Designing a nanobody against a DUF4294 protein

The target is a DUF4294 domain-containing protein from Flavobacteriales. Its site is mostly loops, with an acidic stretch beside a hydrophobic patch.

Target sequence: MTTKKTLSVFLLILSFNLYLSQEVVIKDDKVLLDGKQILKSEKINMAQYSFYTMKDDEEILMYRYMDNETPKYQDDDYYVLNFITEKIKIESTDFTKILNFMNSRKGMEKLIKWLLKERVITNEGELNPERVQIFKDKYDENITERTLR

Starting nanobody: EVQLLESGGGLVQPGGSLRLSCAASGRTLLVNRMGWFRQAPGKGREFVATINVVTGSTYYGDSVKGRFTISRDNSKNTAYLQMNSLRAEDTAVYYCAAADVGGGVLPRSEGYIYWGQGTQVTVSS

Here is the predicted structure of the unmutated complex.
């Protein structure tokens, strides 16, 4: 009885630790989740990345850093996440979510990890439309365009 | 904390060229702008040039536009100032400066929170 209980607790602890382990790596234009490719990435430049599905090579997400050049005033830079297939755009000044301006690849790894944590992107590399809308409602600052249609 | 290390200053004849370097180290994750200011003896600090290290966009002070070029190499966390067609009026201590996102105010020094110790540039016959 005691030996079976001890083994069961050990298996639960091990399962819990595996469930919490999520590592995102971008390498050779591939987005890897725990070593498995879930998306293709394209670095357009240091300020802009696009991400594509594996099955249809469809662009589903574009990241762009926006340098709001206001020469007299404060630096008011922001970034845009464009969820292309959902036709939803997010604007934010919270750079703590995507840190690493001098190493954009590491910044994008953090972005994808954030979107996985929010369940906006599934572990299979697909957008969840309901979660994309929730994400917009939670994080969009609507910085540039306020004329609604 | 971010540390900035300048190099490349020196003595040069009028019409000559120099290239200044500024290497950033430490916690540079939020640094989005690097730039140069200069201070001549008895004068206030003058804005020279700045670059957004993310986009590569540049902005120059009027007195150096067309003669100086700022650039960056993000793999080395380094900004460069190429100074061409140097004049006696360019003689100054040149300071590298850097700003975190949300802090940099072109062309003013108030938003730049990290500063190098300066490197002397002297343009003389």
């Amino acid at each position: 009885m005691t030996t079976k209980k001890t083994l069961s607790v050990f298996l639960l602890i091990l399962s819990f630790n595996l469930y919490l382990s999520q590592e995102v790596v971008i390498k050779d234009d591939k987005v890897l989740l725990d070593g498995k490719q879930i998306l293709k990435s394209e670095k357009i430049n240091m300020a802009q990345y696009s991400f594509y599905t594996m099955k249809d090579d469809e662009e589903i997400l574009m990241y762009r850093y926006m340098d709001n050049e206001t020469p007299k005033y404060q630096d008011d830079d922001y970034y845009v996440l464009n969820f292309i297939t959902e036709k939803i755009k997010i604007e934010s000044t919270d750079f703590t979510k995507i840190l690493n301006f001098m190493n954009s690849r590491k910044g994008m790894e953090k972005l994808i990890k954030w979107l996985l944590k929010e369940r906006v992107i599934t572990n299979e590399g697909e957008l969840n439309p309901e979660r994309v809308q929730i994400f917009k409602d939670k994080y969009d600052e609507n910085i540039t365009e306020r004329t609604l249609r | 904390e971010v540390q900035l290390l300048e190099s490349g200053g020196g003595l040069v004849q009028p019409g000559g060229s120099l290239r200044l370097s500024c290497a950033a180290s430490g916690r540079t994750l939020l640094v989005n702008r690097m730039g140069w200011f200069r201070q001549a003896p008895g004068k206030g600090r003058e804005f020279v040039a700045t670059i957004n290290v993310v986009t590569g966009s540049t902005y120059y002070g009027d007195s150096v536009k067309g003669r100086f070029t700022i650039s960056r190499d993000n793999s080395k966390n380094t900004a460069y100032l190429q100074m061409n067609s140097l004049r006696a009026e360019d003689t100054a201590v040149y300071y590298c400066a850097a700003a975190d996102v949300g802090g940099g105010v072109l062309p003013r020094s108030e938003g730049y929170i990290y500063w190098g110790q300066g490197t002397q540039v002297t343009v003389s016959s």

All structures and outcomes here are computed predictions, and none comes from an experiment. Residues are numbered sequentially along each chain, not by an antibody scheme.

The target's acidic stretch runs from D67 to D77, and its hydrophobic patch includes F95, L99, F101 and M102. At the start, the binder's CDR1 and CDR3 loops reach both regions, while CDR2 gathers around target Y65.

What does N52->E in CDR2 do? Predicted affinity falls sharply. The asparagine hydrogen-bonds to target Y65, D67 and D77, whereas the glutamate design has no reliable pose. A negative charge beside two aspartates is probably repelled.

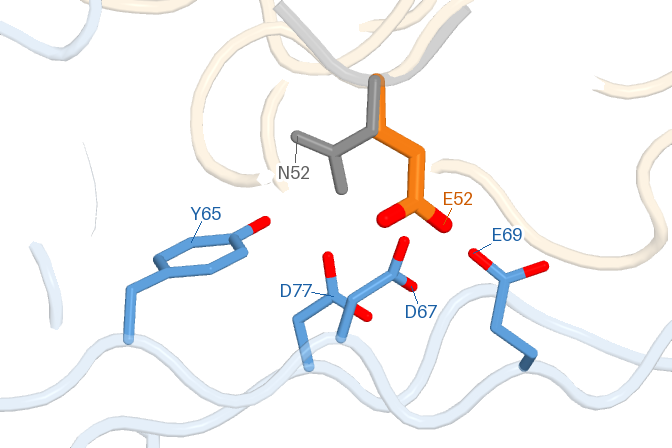
N52->E overlaid on the earlier pose, with the old side chain gray, the new one orange and target Y65, D67, E69 and D77 blue. Here and below, any dashes link polar atoms that lie close in one sampled model; only those that persist from model to model count as bonds in the text.

How does V31->I in CDR1 fare with A99->R and L106->R in CDR3? This design ranks better and becomes the running best. Binder I31 keeps the contact with target M102, R99 grazes target Q74, and R106 forms a backbone hydrogen bond with Q74 where leucine only brushed the loop. Binder R108 gains a salt bridge to target E69, though R33 loses one to target D75. Positive charge plausibly suits the acidic loop, but no single swap can take the credit.

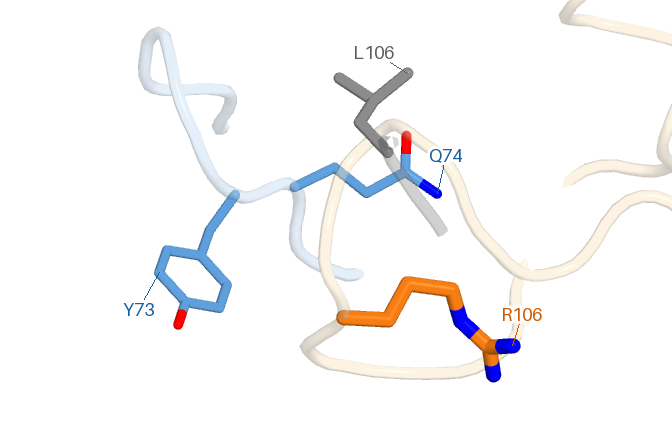
L106->R beside target Y73 and Q74, with the old binder overlaid on the new pose.

What follows from M34->F in CDR1, S57->E in CDR2 and R99->N in CDR3? The design ranks far worse and cannot be placed with confidence. Beforehand, binder M34 rests on target M102, S57 lies near target D67 and E69, and R99 skims target Q74. Added bulk or a more negative charge could be responsible.

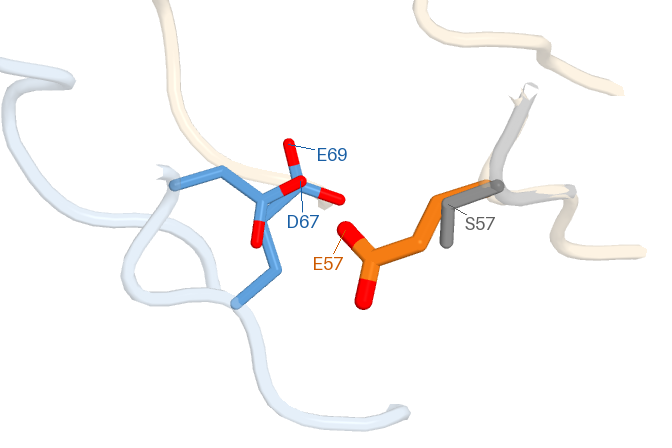
S57->E overlaid on the earlier pose near target D67 and E69.

And T55->Y in CDR2, with V101->W and R108->V in CDR3? Predicted affinity drops steeply, leaving the pose uncertain. Large rings replace the small side chains lying against target Y65, F95 and F101, and valine cannot keep the arginine's salt bridge to target E69. Crowding and lost charge are both plausible causes.

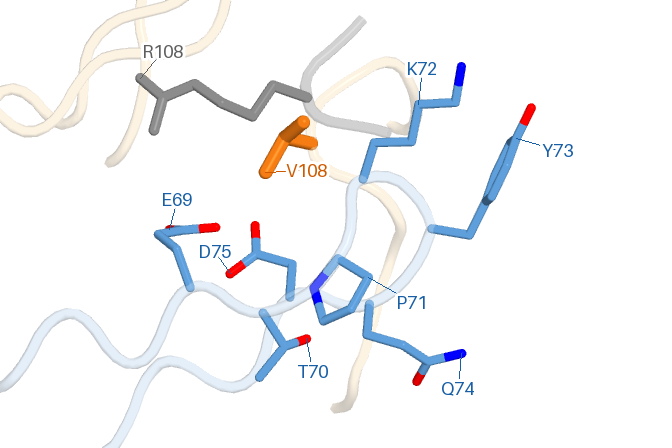
R108->V with the target loop from E69 to D75.

What happens when CDR1 takes T28->V, L29->V and N32->Q? The result ranks much worse, with no dependable pose. In the running best, binder T28 grazes target M102, L29 lies against target L99 and N100, and N32 hydrogen-bonds to target Y65 and D77. The longer glutamine may misplace those bonds, though its effect is not isolated.

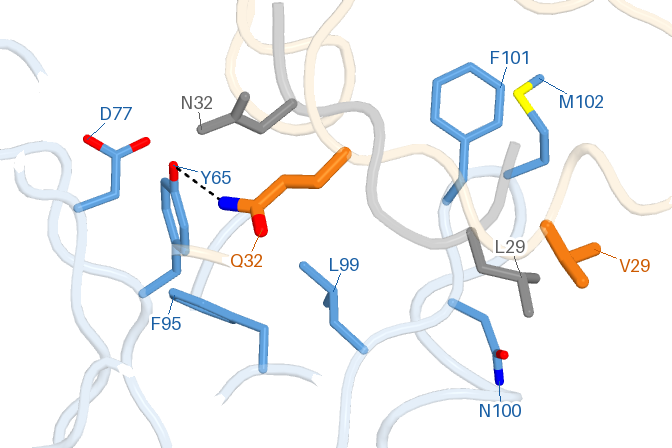
N32->Q and L29->V among target Y65, D77, F95 and L99 to M102.

How does CDR3 respond to R99->H, G104->A and R108->K? Predicted affinity falls a long way, and no trustworthy pose emerges. The swaps remove the arginines near target Q74 and E69 and add a methyl group where the binder's backbone bonds to target D76. Lysine keeps its charge, so arginine's shape or glycine's flexibility may matter.

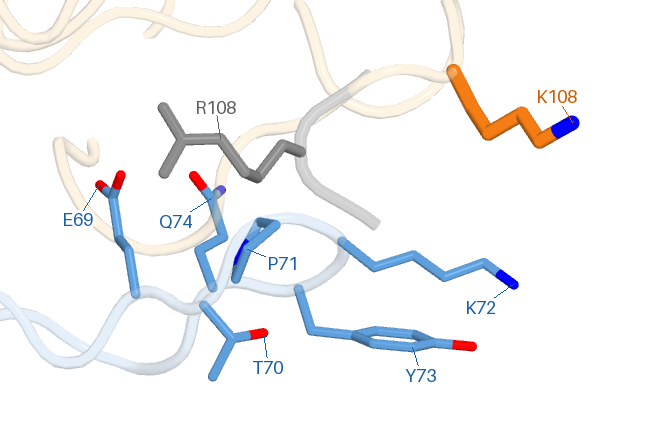
R108->K overlaid on the earlier pose beside target E69 to Q74.

What about P107->S alone in CDR3? It ranks far worse, and its placement is unresolved. Proline sits against target Y73 and restricts the binder's backbone, so serine probably gives up both packing and loop shape.

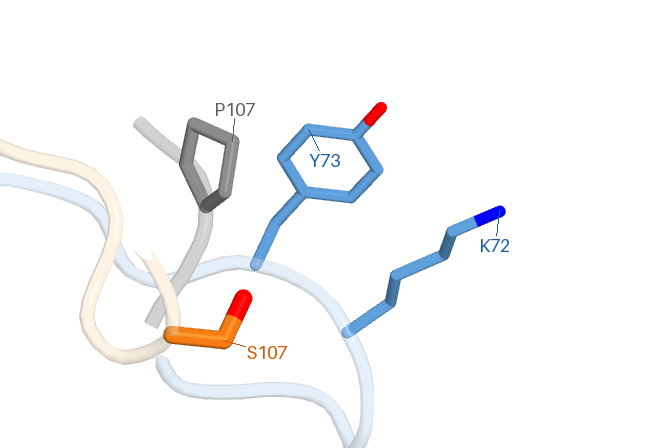
P107->S overlaid on the earlier pose near target K72 and Y73.

Where does L29->D in CDR1 lead? Predicted affinity rises sharply, making this the running best. Aspartate loses the leucine's contact with target L99 but keeps that with N100 and the backbone hydrogen bond to F101. Binder V53 now meets target F101 and binder Y59 meets target K72, while binder L30 leaves target F95. The aspartate gains no partner, so its own contacts do not explain the rise.

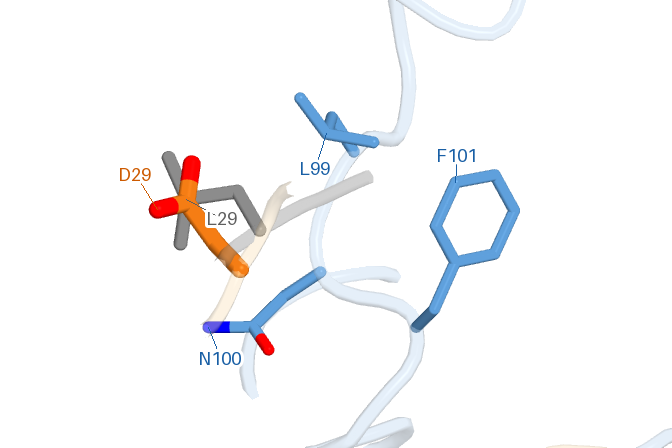
L29->D beside target L99, N100 and F101.

What does N52->H do in CDR2? This design ranks worse. Histidine trades the asparagine's hydrogen bond to target D67 for bonds to Y65 and D77, while other binder residues lose packing against target K72 and Q74. The larger ring may shift the fit along that loop.

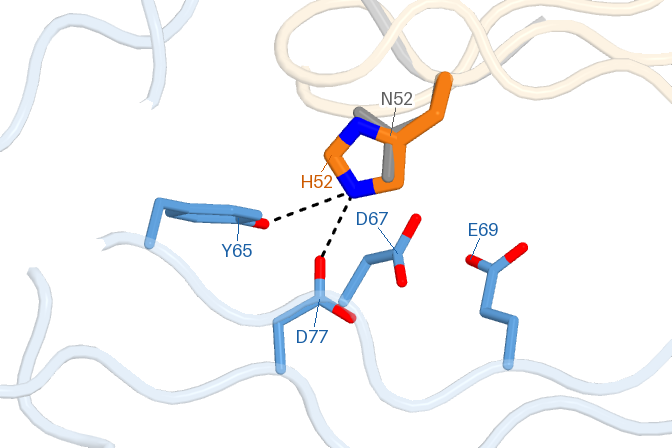
N52->H among target Y65, D67, E69 and D77.

How do V54->I and Y59->G in CDR2 fare with E110->G in CDR3? Together they rank far worse. Binder I54 touches target A47, Y65 and F101 as valine did, and position 110 stays marginal. Glycine at 59 loses the tyrosine's packing against target P71 and K72, making it the likeliest cause.

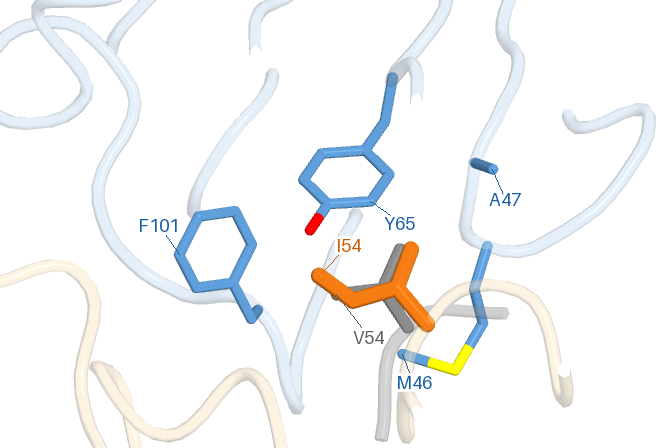
V54->I with target M46, A47, Y65 and F101.

What comes of L30->M and M34->Q in CDR1, plus G104->R in CDR3? Predicted affinity falls heavily. Binder M30 still touches target L99, but Q34 loses a faint contact with target M102. Binder R104 lies against target Y73 and D76 without the glycine's backbone bond, and it approaches target R146, which may repel it.

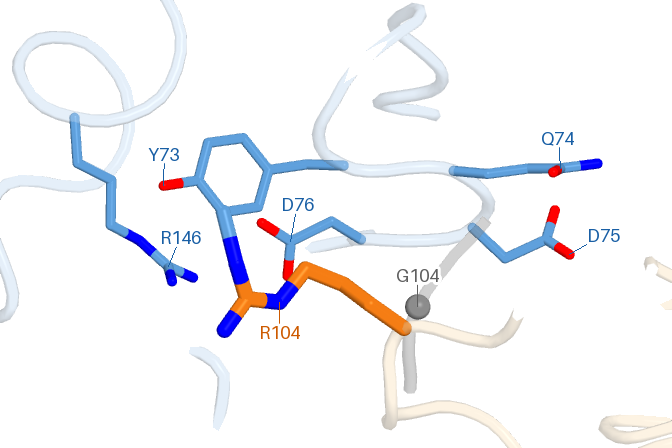
G104->R near target Y73 to D76 and R146.

And R106->S by itself in CDR3? The design ranks much worse. Arginine both packs against target Q74 and shares a backbone hydrogen bond with it, whereas serine hardly reaches it. The long side chain may help hold the two backbones together.

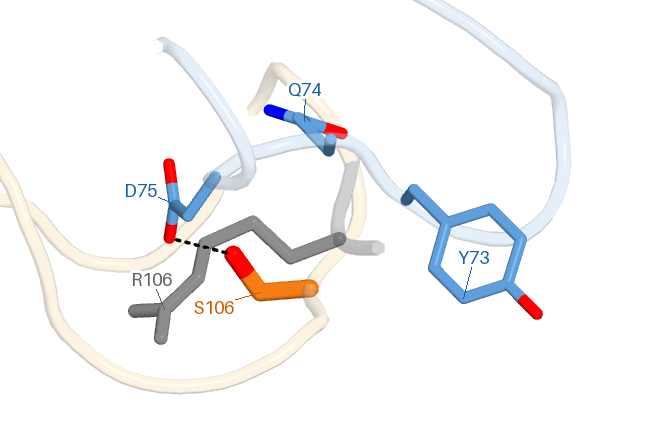
R106->S beside target Y73, Q74 and D75.

What is the effect of T28->I and I31->T in CDR1 with Y59->N in CDR2? There is a large fall in predicted affinity. Both new CDR1 residues touch target M102, but binder N59 gives up target P71 and K72 for a glancing contact with E69. This again suggests that the tyrosine ring matters, without isolating it.

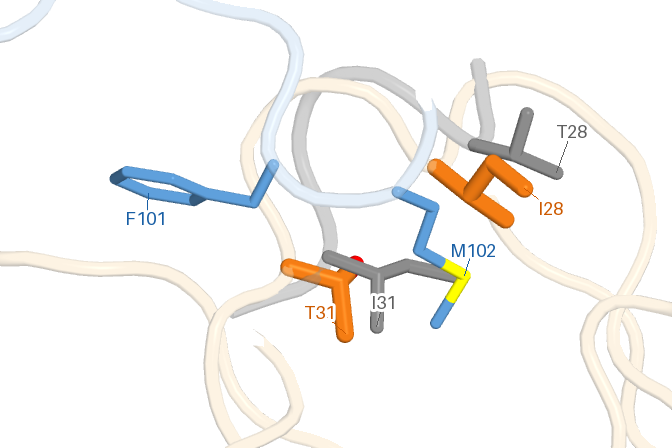
I31->T and T28->I near target F101 and M102.

How does a design with R33->Y, T55->I and G104->P, one in each CDR, compare? It ranks far worse and has no credible pose. Tyrosine cannot replace the arginine's salt bridges to target E69 and D77, and isoleucine lacks the threonine hydroxyl for bonding to target D67. Proline may also distort the binder's backbone beside target D76.

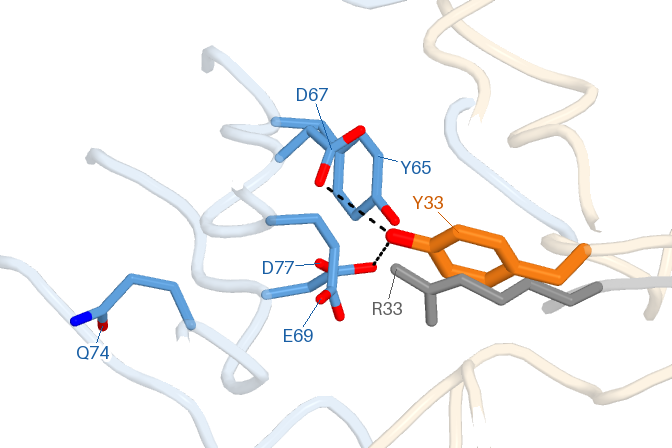
R33->Y among target Y65, D67, E69, Q74 and D77.

What if D29->L, I31->V and R106->L restore these starting residues? Predicted affinity falls far below the running best. Binder L29 regains target L99, V31 still meets target M102, and L106 keeps the backbone bond to target Q74 but loses the packing. Binder V53 and Y59 also lose their contacts with target F101, P71 and K72, hinting at a poorer fit overall.

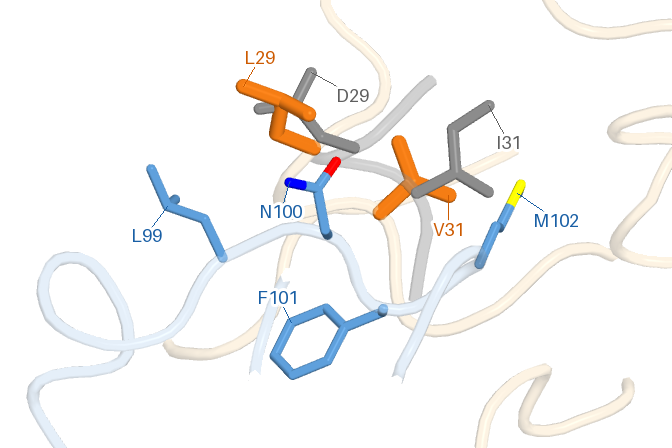
D29->L and I31->V with target L99 to M102.

What does V105->L change in CDR3? The design ranks worse. Leucine keeps target Y73 but moves from D75 to D76. Binder R99 and R106 gain salt bridges to target D75, yet binder Y59 loses its packing and G104 its backbone bond. Those losses seem to outweigh the new charge pairs.

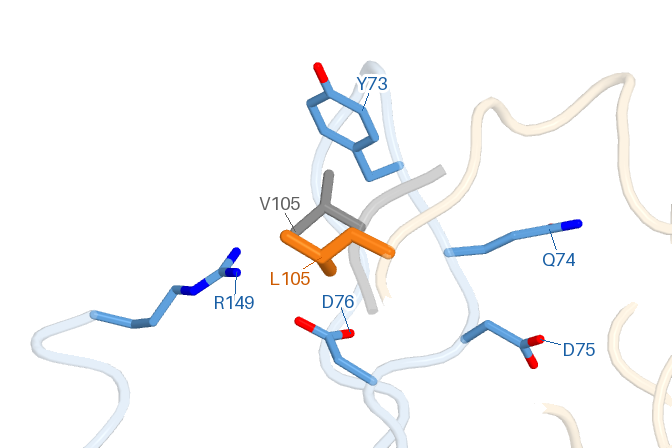
V105->L near target Y73 to D76 and R149.

How does P107->V fare in the same loop? Predicted affinity drops sharply. Valine loses the proline's contact with target Y73, and binder R33 loses its links to target Q74 and D77, although R106 gains a salt bridge to target E69. Since serine also ranks poorly here, proline's ring and rigidity probably matter more than hydrophobicity alone.

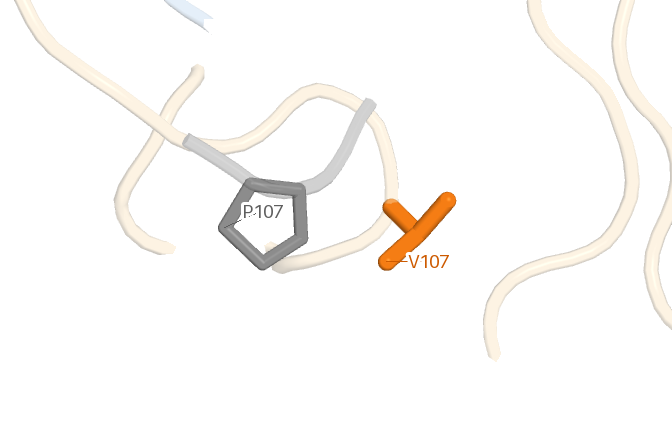
P107->V, with the old binder overlaid on the new pose and no target residue near enough to draw.

The best design overall carries L29->D, V31->I, A99->R and L106->R. It ranks far better than the start, and its interface is predicted with moderate confidence.

Final sequence: EVQLLESGGGLVQPGGSLRLSCAASGRTDLINRMGWFRQAPGKGREFVATINVVTGSTYYGDSVKGRFTISRDNSKNTAYLQMNSLRAEDTAVYYCAARDVGGGVRPRSEGYIYWGQGTQVTVSS

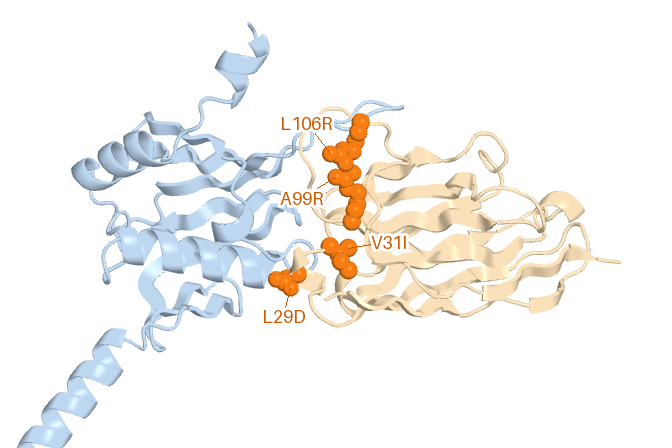
The final complex, with the target pale blue, the binder pale orange and the side chains changed from the start as orange spheres.

The predictions favor a binder that engages both parts of the site. Against the acidic loop, binder R33 and R108 supply salt bridges and Y59 supplies an aromatic surface, though these are only varied alongside other swaps. Single swaps support a small neutral amide at binder position 52, compact valine at 105, arginine at 106 and proline at 107. On the hydrophobic side, binder L30, I31, V53, V54 and V101 provide aliphatic packing, while position 29 bonds through its backbone and ranks far better as aspartate than as leucine.

The predictions disfavor an acid or a ring at binder position 52 and the loss of P107 or R106. Less directly, they argue against replacing binder G104, shrinking Y59 or putting large aromatics at 55 and 101. Even extra salt bridges to this acidic target need not raise predicted affinity when packing and backbone bonds are lost.